A single tryptophan sits among the arginines on one face of the regulatory protein RecX from an Acidobacteriota bacterium. This largely helical, positively charged surface was the target for a 63-residue minibinder. Every structure and binding change described here is a computer prediction, not an experimental observation.

Target sequence: MTKSCYDKALELLARRAHSRFELQRKLAGRRYSPEEVEAALERVAGLGYLDDGQFARDFLRQRLARGPVGARRLRAELARRGVSAEDSQAALEELLPEDDREGAREAAAQWRRRSARSPSPSNAAALARFLERQGFSRRAIVSVLENEGEGDAELYD

Starting binder: DKIEKILEAIEKELKKIEELYKKIEENDDDYEEEFEYEDAIDESLVNIDGYIYQLKEALKKMQ

The two are predicted to dock like this:
Amino acid sequence: MTKSCYDKALELLARRAHSRFELQRKLAGRRYSPEEVEAALERVAGLGYLDDGQFARDFLRQRLARGPVGARRLRAELARRGVSAEDSQAALEELLPEDDREGAREAAAQWRRRSARSPSPSNAAALARFLERQGFSRRAIVSVLENEGEGDAELYD
Amino acid sequence: DKIEKILEAIEKELKKIEELYKKIEENDDDYEEEFEYEDAIDESLVNIDGYIYQLKEALKKMQ
């Protein structure tokens, strides 16, 4: 017995929220025709079951529960899932602390533990690049470098 | 040689990243698993950054 595209969409949404893009991609991957996918998306959207803003908030809550991540990385993760910049920004403003220094400090501590076993050099410039890649603010990165090892903040002159 | 080994390490990390993105796209509904893949991608990117640093140092020695 093959589920209709609409019934499959409802099944996926019952498990967790999805962005419109995420749901479209999953349905297309199950060999439903483009017409069936579009019709199902319109039906579930018309019922109010697609809300990219709410999806962004749900995603961030679960993502942040795993540990600190900076706003720029979280924005990239949401963008990959098709969330608009506007919805991403609104969710980040609601859920991410304005002051990200504590999160950056925790991330730095985790990175230092891992770097002890890495072939890469573990210095202030490498830490700064890591924290920037994680998406932490420049203020937070500078704060971590000043507090721990007044070292070479070559990335931040 | 040293430069070739560094480049091979970078290529290995890039292939790992490609595979991890594919796993994210194939994941139906498990946030936890997707977050594990996102973290693994970030770890590979950090490794690549380290290899680029090593490459720059090796190239300076050739000057």
């Amino acid at each position: 017995m093959t589920k209709s595209c609409y019934d499959k969409a409802l099944e996926l949404l019952a498990r967790r929220a999805h962005s419109r893009f995420e749901l479209q991609r999953k349905l297309a991957g199950r060999r439903y025709s483009p017409e069936e996918v579009e019709a199902a998306l319109e039906r579930v959207a018309g019922l109010g079951y697609l809300d990219d803003g709410q999806f962004a908030r749900d995603f961030l809550r679960q993502r942040l529960a795993r540990g600190p991540v900076g706003a720029r990385r979280l924005r990239a993760e949401l963008a990959r899932r098709g969330v608009s910049a506007e919805d991403s920004q609104a969710a980040l403003e609601e859920l991410l602390p304005e002051d990200d220094r504590e999160g950056a400090r925790e991330a730095a501590a985790q990175w230092r533990r891992r770097s002890a076993r890495s072939p890469s050099p573990s210095n202030a410039a490498a830490l700064a690049r890591f924290l920037e890649r994680q998406g932490f603010s420049r203020r937070a990165i500078v704060s971590v470098l000043e507090n721990e090892g007044e070292g070479d903040a070559e990335l931040y002159d | 040689d040293k430069i070739e080994k560094i480049l091979e390490a970078i290529e290995k990390e890039l292939k790992k990243i490609e595979e991890l993105y594919k796993k994210i796209e194939e994941n139906d509904d498990d946030y936890e698993e997707e977050f594990e893949y996102e973290d693994a991608i970030d770890e590979s990117l950090v490794n690549i950054d380290g290899y680029i640093y090593q490459l720059k140092e090796a190239l300076k020695k050739m000057q």

The binder laid its second helix across the site, with Y31 and F35 against the target's F59, and E38, D39 and D42 facing arginines. Each variant was compared with the best design so far, called the parent.

The first substitution, Y53F, took the hydroxyl off a ring resting on the target's P121. Introducing it gave no real shift in predicted binding. The hydroxyl may be dispensable, though the variant could not be placed reliably on the target.

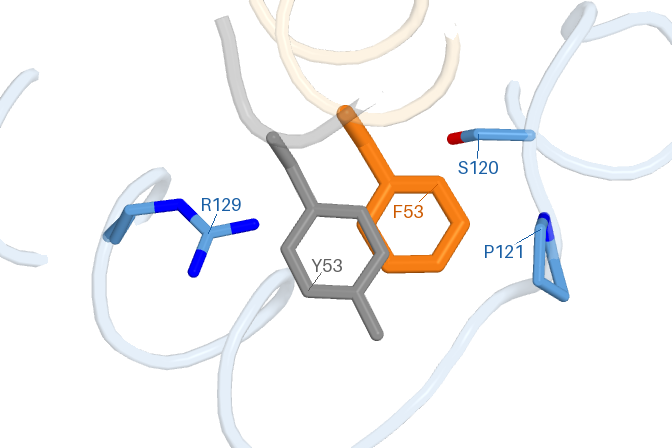
Y53F near the target's S120, P121 and R129, with the old side chain gray, the new one orange and target residues blue. In every panel, a dashed line is a polar contact in that particular model; only those that persist from model to model count as bonds in the text.

F35R/E36D/D39V/Y53F changed Y53 again, along with F35, which lay against the target's F59, Q62, R63 and R66; E36, which grazed R66; and D39, salt-bridged to R63, R66 and R73. Once these were introduced, the modelled interaction weakened. The pose was uncertain, but adding an arginine and removing an acid plausibly suited this positive patch poorly.

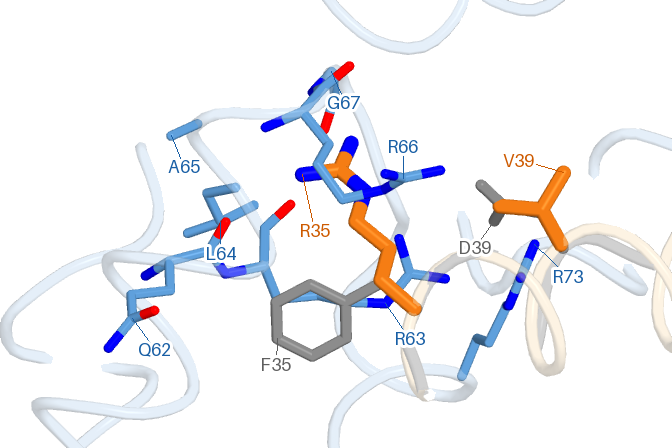
F35R and D39V near the target's Q62, R63, R66 and R73.

E36K reversed the charge of the glutamate grazing the target's R66. It was expected to improve binding, and became the parent. The lysine also only skimmed R66, while the binder's Y31 gained a hydrogen bond to the target's R16 and its E34 lost a salt bridge there. The local contacts do not explain the gain.

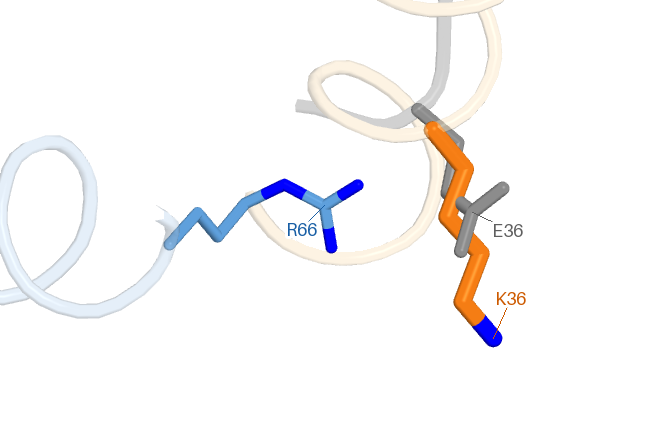
E36K beside the target's R66.

Y31D replaced that tyrosine, whose ring lay against the target's R16, F55 and F59. Honestly, the prediction looked like a big step backward. No dependable pose emerged, but a small, charged aspartate would probably cover the two phenylalanines poorly.

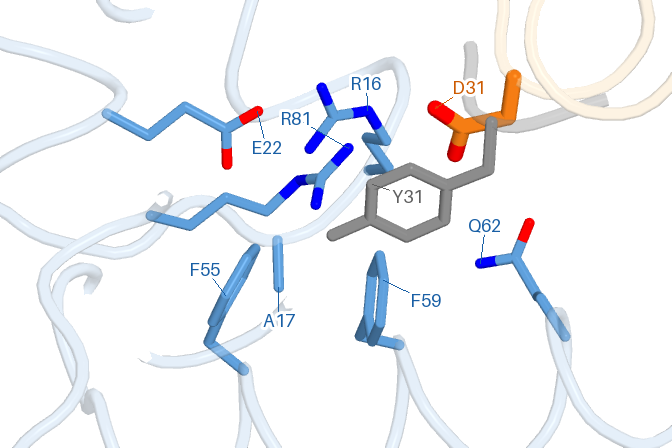
Y31D among the target's R16, E22, F55 and F59.

D28Q altered a loop residue that touched the target's K26 and made a backbone hydrogen bond to it. The computed verdict was essentially unchanged binding. Glutamine had backbone hydrogen bonds to both K26 and R16, suggesting that the charge here mattered little.

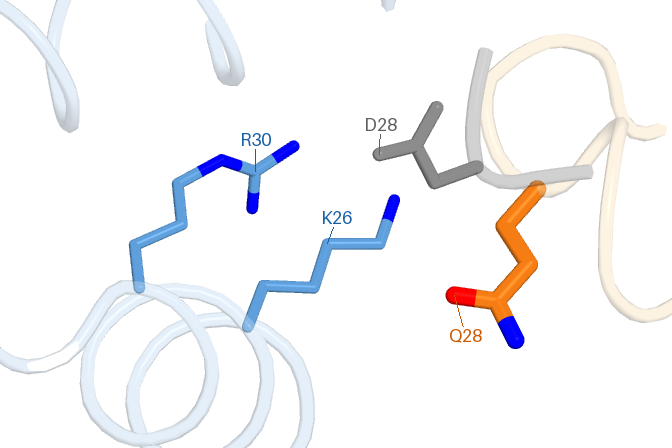
D28Q near the target's K26 and R30.

Y53I put a branched side chain where the tyrosine now just brushed the target's S120. Carrying it, the modelled complex appeared less stable than the parent's, with no trustworthy pose. Since phenylalanine was tolerated, the ring may matter, though so light a contact hardly explains why.

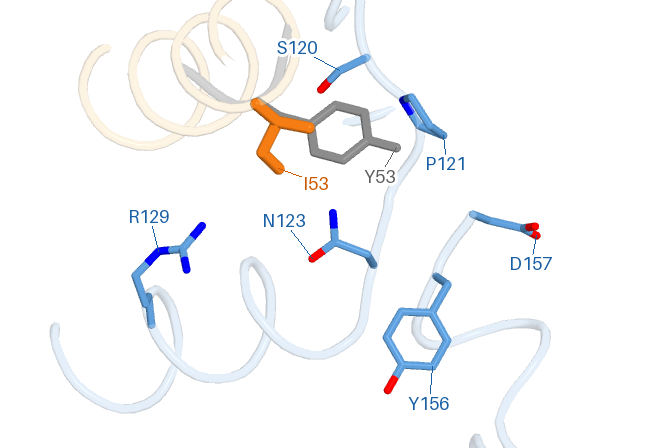
Y53I near the target's S120, P121 and R129.

Y31I/E34N/E43A/D49N changed the tyrosine against the target's R16, F55 and F59, along with three acids. E34 paired with the target's R81, D49 with R129 and R133, and E43 had no lasting partner. The result was a steep decline in predicted binding, and no reliable pose. Losing the ring, the salt bridges or both could have been responsible.

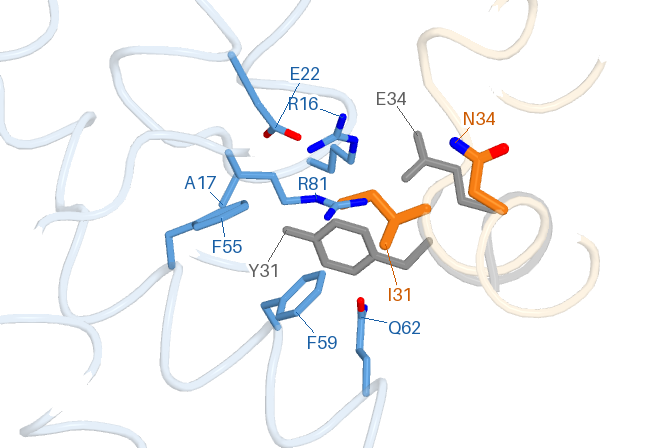
Y31I and E34N near the target's R16, F55, F59 and R81.

F35Y/E38A/E43K/L45A altered the ring against the target's F59, Q62, R63 and R66, an acid close to its E77, the unengaged E43 and a leucine on its R133. With these in place, the computed interaction weakened. The placement was doubtful, though a more positive helix may have been less welcome among the arginines.

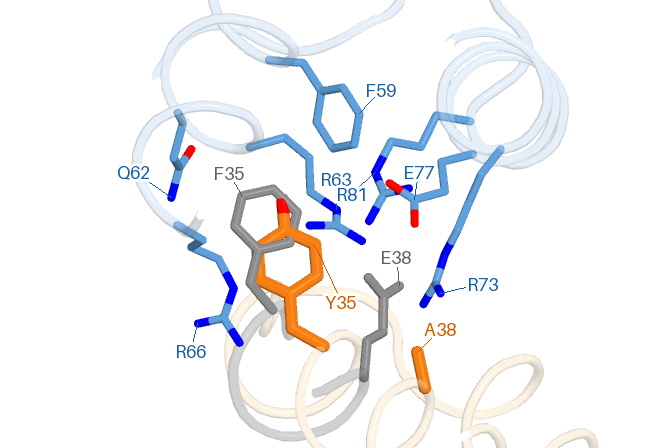
F35Y and E38A near the target's F59, R63, R73 and E77.

F35W/D39M/L45K/G50I changed the same ring and leucine, plus an aspartate paired with the target's R66 and a glycine without steady contacts. The set was expected to improve binding greatly, and became the parent.

The pose shifted. W35 kept the old ring's partners, M39 reached the target's R114, F130 and Q134, and I50 settled against its P121, A125 and A126. K45 stayed on the target's R133 despite their like charges. Broader nonpolar contact probably helped, although no one substitution can take the credit.

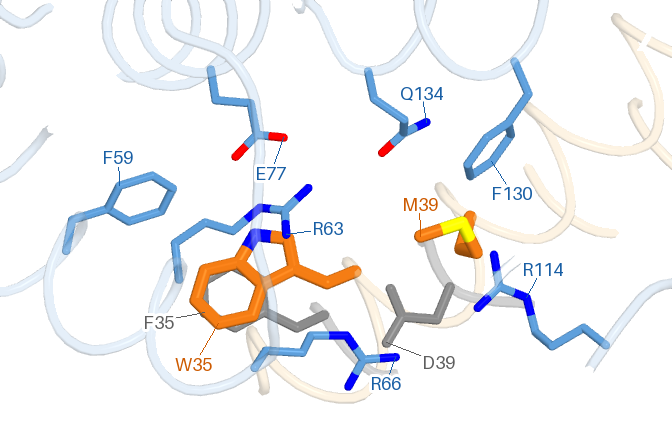
F35W and D39M near the target's F59, R63, R66, R114 and F130.

E43T/K45Y replaced that lysine on the target's R133 and a glutamate that now touched its W111 and F130 and paired with R114. The mutant looked like a wash in the prediction. T43 hardly reached W111, while Y45 lay on R133, and the binder's D42 took over a salt bridge to that arginine from D49. Gains and losses may have cancelled.

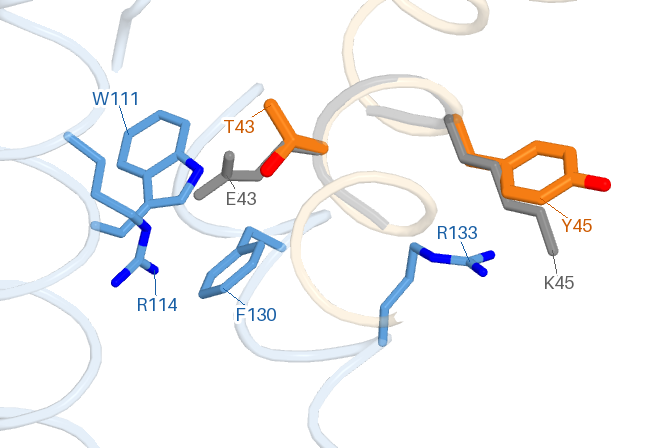
E43T and K45Y near the target's W111, R114, F130 and R133.

Y31H/E32Q/E43A/V46L changed Y31, now hydrogen-bonded to the target's R16 and E22; E32, paired with R66; E43, beside W111 and R114; and V46, against A126, R129 and F130. The predicted verdict was sharply reduced binding. With no credible pose the cause stayed open, but a more polar ring at position 31 was one candidate.

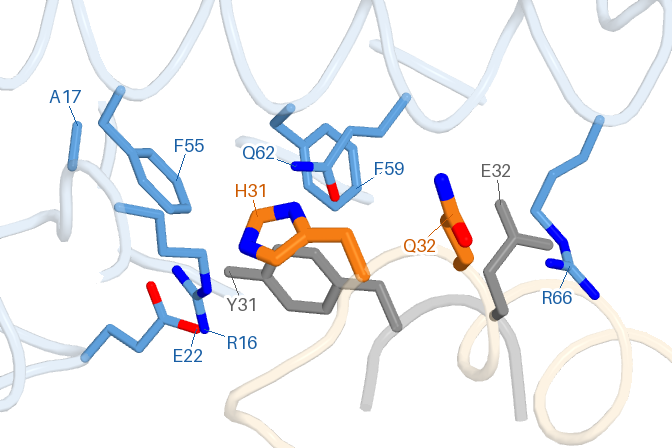
Y31H and E32Q near the target's R16, E22, F59 and R66.

D42G/D49N removed two acids. D42 had a salt bridge to the target's R73 and a hydrogen bond to Q134, while D49 lay on R129 and paired with R133. Carrying both changes, the modelled complex appeared far less stable than the parent's and had no dependable pose. Lost charge pairing was a likely reason, and glycine may also have loosened the helix.

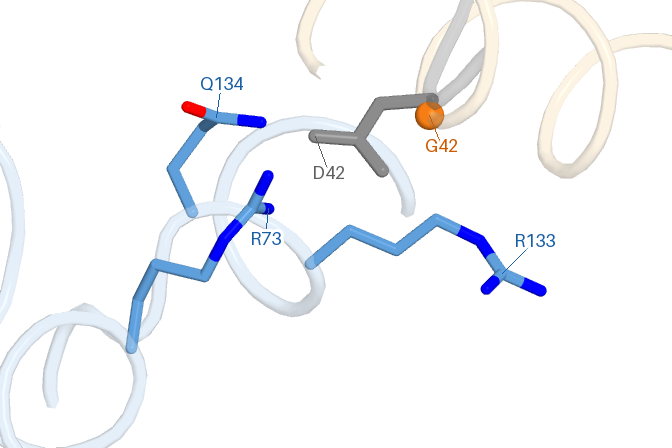
D42G near the target's R73, R133 and Q134.

D28E/E38S/M39E/N47D altered D28, lightly touching the target's R16 and K26; E38, paired with R73 and R80; M39, against R114, F130 and Q134; and N47, beside S120 and P121. Introducing them brought a decline in predicted binding.

E28's backbone and S38 hydrogen-bonded to the target's R16 and R73 respectively, while E39 paired with R66 and D47 with R117. These new bonds apparently did not repay the loss of E38's salt bridges and of nonpolar contacts with the target's F130 and P121.

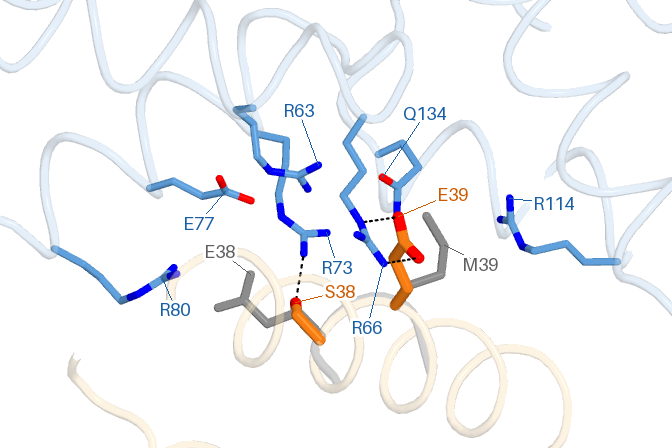
M39E and E38S near the target's R66, R73, R80 and R114.

A40N changed an alanine with no consistent target contact. Once it was introduced, the modelled interaction persisted much as before. Asparagine found no partner either, which probably explains the indifference.

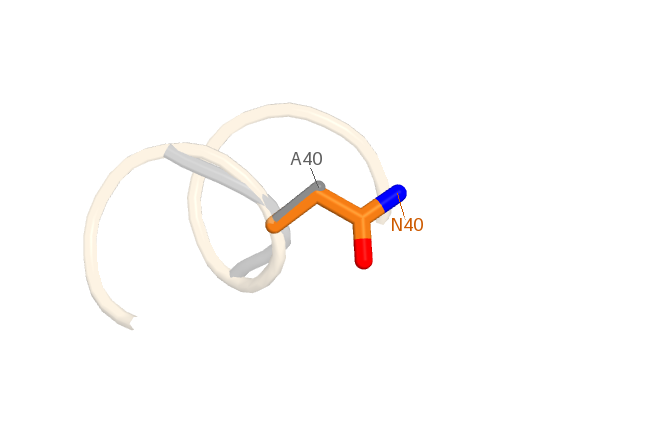
A40N, with no target residue close enough to be drawn.

E34D/D42W/E43F/Y51Q changed acids paired with the target's R81, R73 and R114 respectively, and a tyrosine on its P121. The combination was expected to weaken binding severely. No pose could be trusted, but bulky rings in place of two acids may have crowded the interface while sacrificing salt bridges.

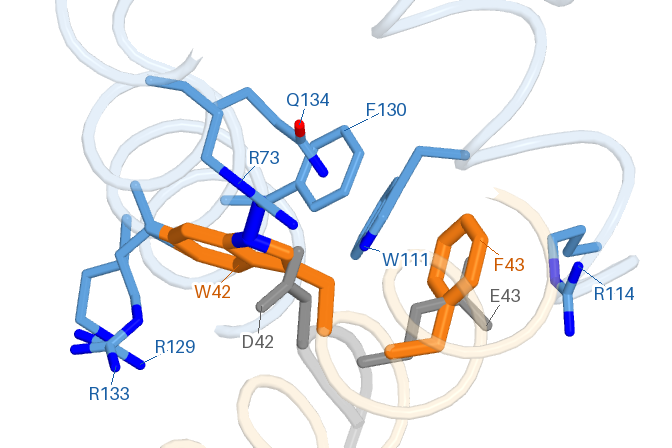
D42W and E43F near the target's R73, W111, R114 and Q134.

E32Q/E34M neutralized the glutamates paired with the target's R66 and R81. This mutant looked like an improvement in the model, and became the parent. Q32 lay along R66, hydrogen-bonding through both side chain and backbone, and M34 rested on R81. Arginine offers a hydrocarbon stem as well as a charge, which may be why neutral partners served here, though neither substitution was tested alone.

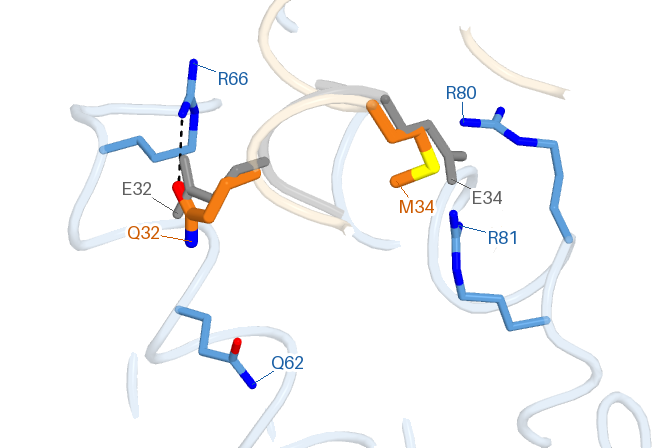
E32Q and E34M near the target's Q62, R66, R80 and R81.

E13Q/Q32L/E38I/D42L changed a first-helix residue skimming the target's S120, the glutamine on R66, and both acids paired with R73. The computed verdict was much reduced binding, with an unresolved pose. Leucine and isoleucine side chains can form neither hydrogen bonds nor salt bridges, so those arginines were probably left unsatisfied.

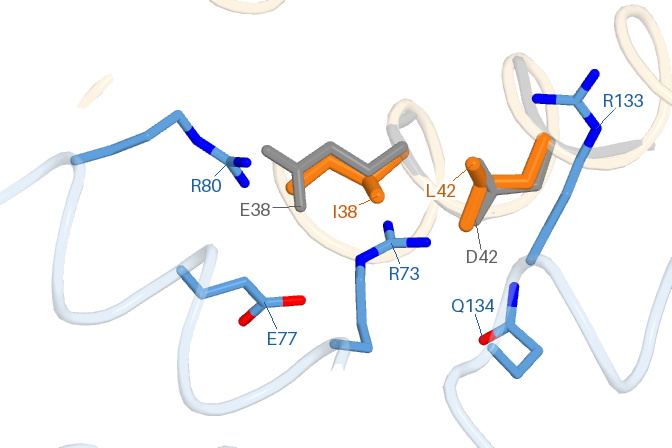
D42L and E38I near the target's R73, E77, R80 and Q134.

Y31L replaced the tyrosine that hydrogen-bonded to the target's R16 and E22 and touched F59 and R81. With it, the modelled complex appeared about as stable as the parent's. Leucine gave up the hydrogen bonds but still covered R16 and F59, suggesting that well-fitting nonpolar bulk mattered most. The earlier isoleucine and histidine came with other changes, so they could not be judged alone.

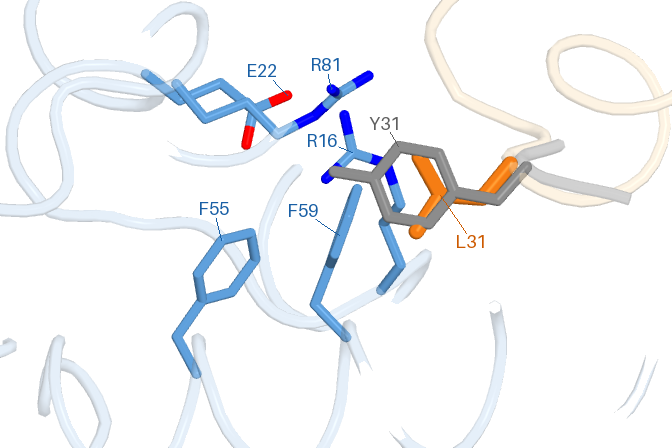
Y31L among the target's R16, E22, F55, F59 and R81.

V46S put a small polar group in place of the valine against the target's A126, R129 and F130. Introducing it gave an improvement in predicted binding, and it was kept. Serine touched the target's tryptophan, W111, and hydrogen-bonded to it and to R133, while the binder's D42 came to rest on F130. The hydroxyl likely satisfied polar groups that valine could not.

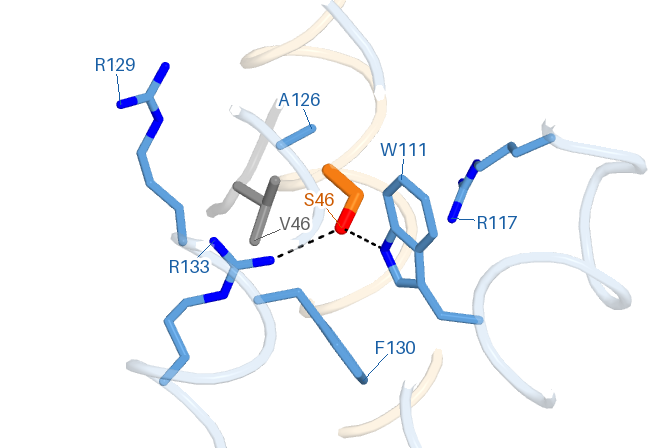
V46S among the target's W111, A126, R129, F130 and R133.

That variant was the best overall, with a confidently modelled interface and far better predicted binding than the start. It carried E32Q/E34M/F35W/E36K/D39M/L45K/V46S/G50I.

Final binder: DKIEKILEAIEKELKKIEELYKKIEENDDDYQEMWKYEMAIDESKSNIDIYIYQLKEALKKMQ

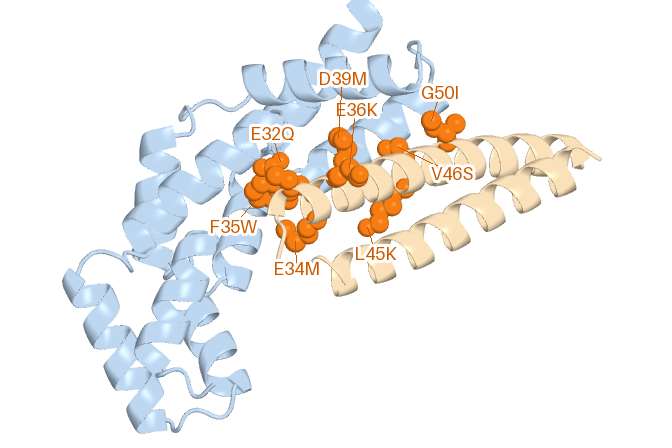
The final complex, with the target pale blue, the binder pale orange and the side chains that differ from the start as orange spheres.

For this target, the predictions favor a helix that combines nonpolar cover with well-placed acids. Binder position 31 wants tyrosine or leucine against the target's R16 and F59, with tryptophan at 35 beside it. Position 46 suits a serine bonded to the target's W111 and R133, and 53 prefers an aromatic ring near P121. On evidence from grouped substitutions, the models also favor methionine at 39, isoleucine at 50, and neutral glutamine and methionine at 32 and 34.

The acids to keep appear to be the binder's E38, facing R73 and R80; D42, facing R73 and R133; and D49, facing R129 and R133. Every variant that replaced one had weaker predicted binding, though always alongside other changes. The predictions also argue against aspartate at 31, isoleucine at 53, and assuming that every arginine on the target needs an acid opposite it.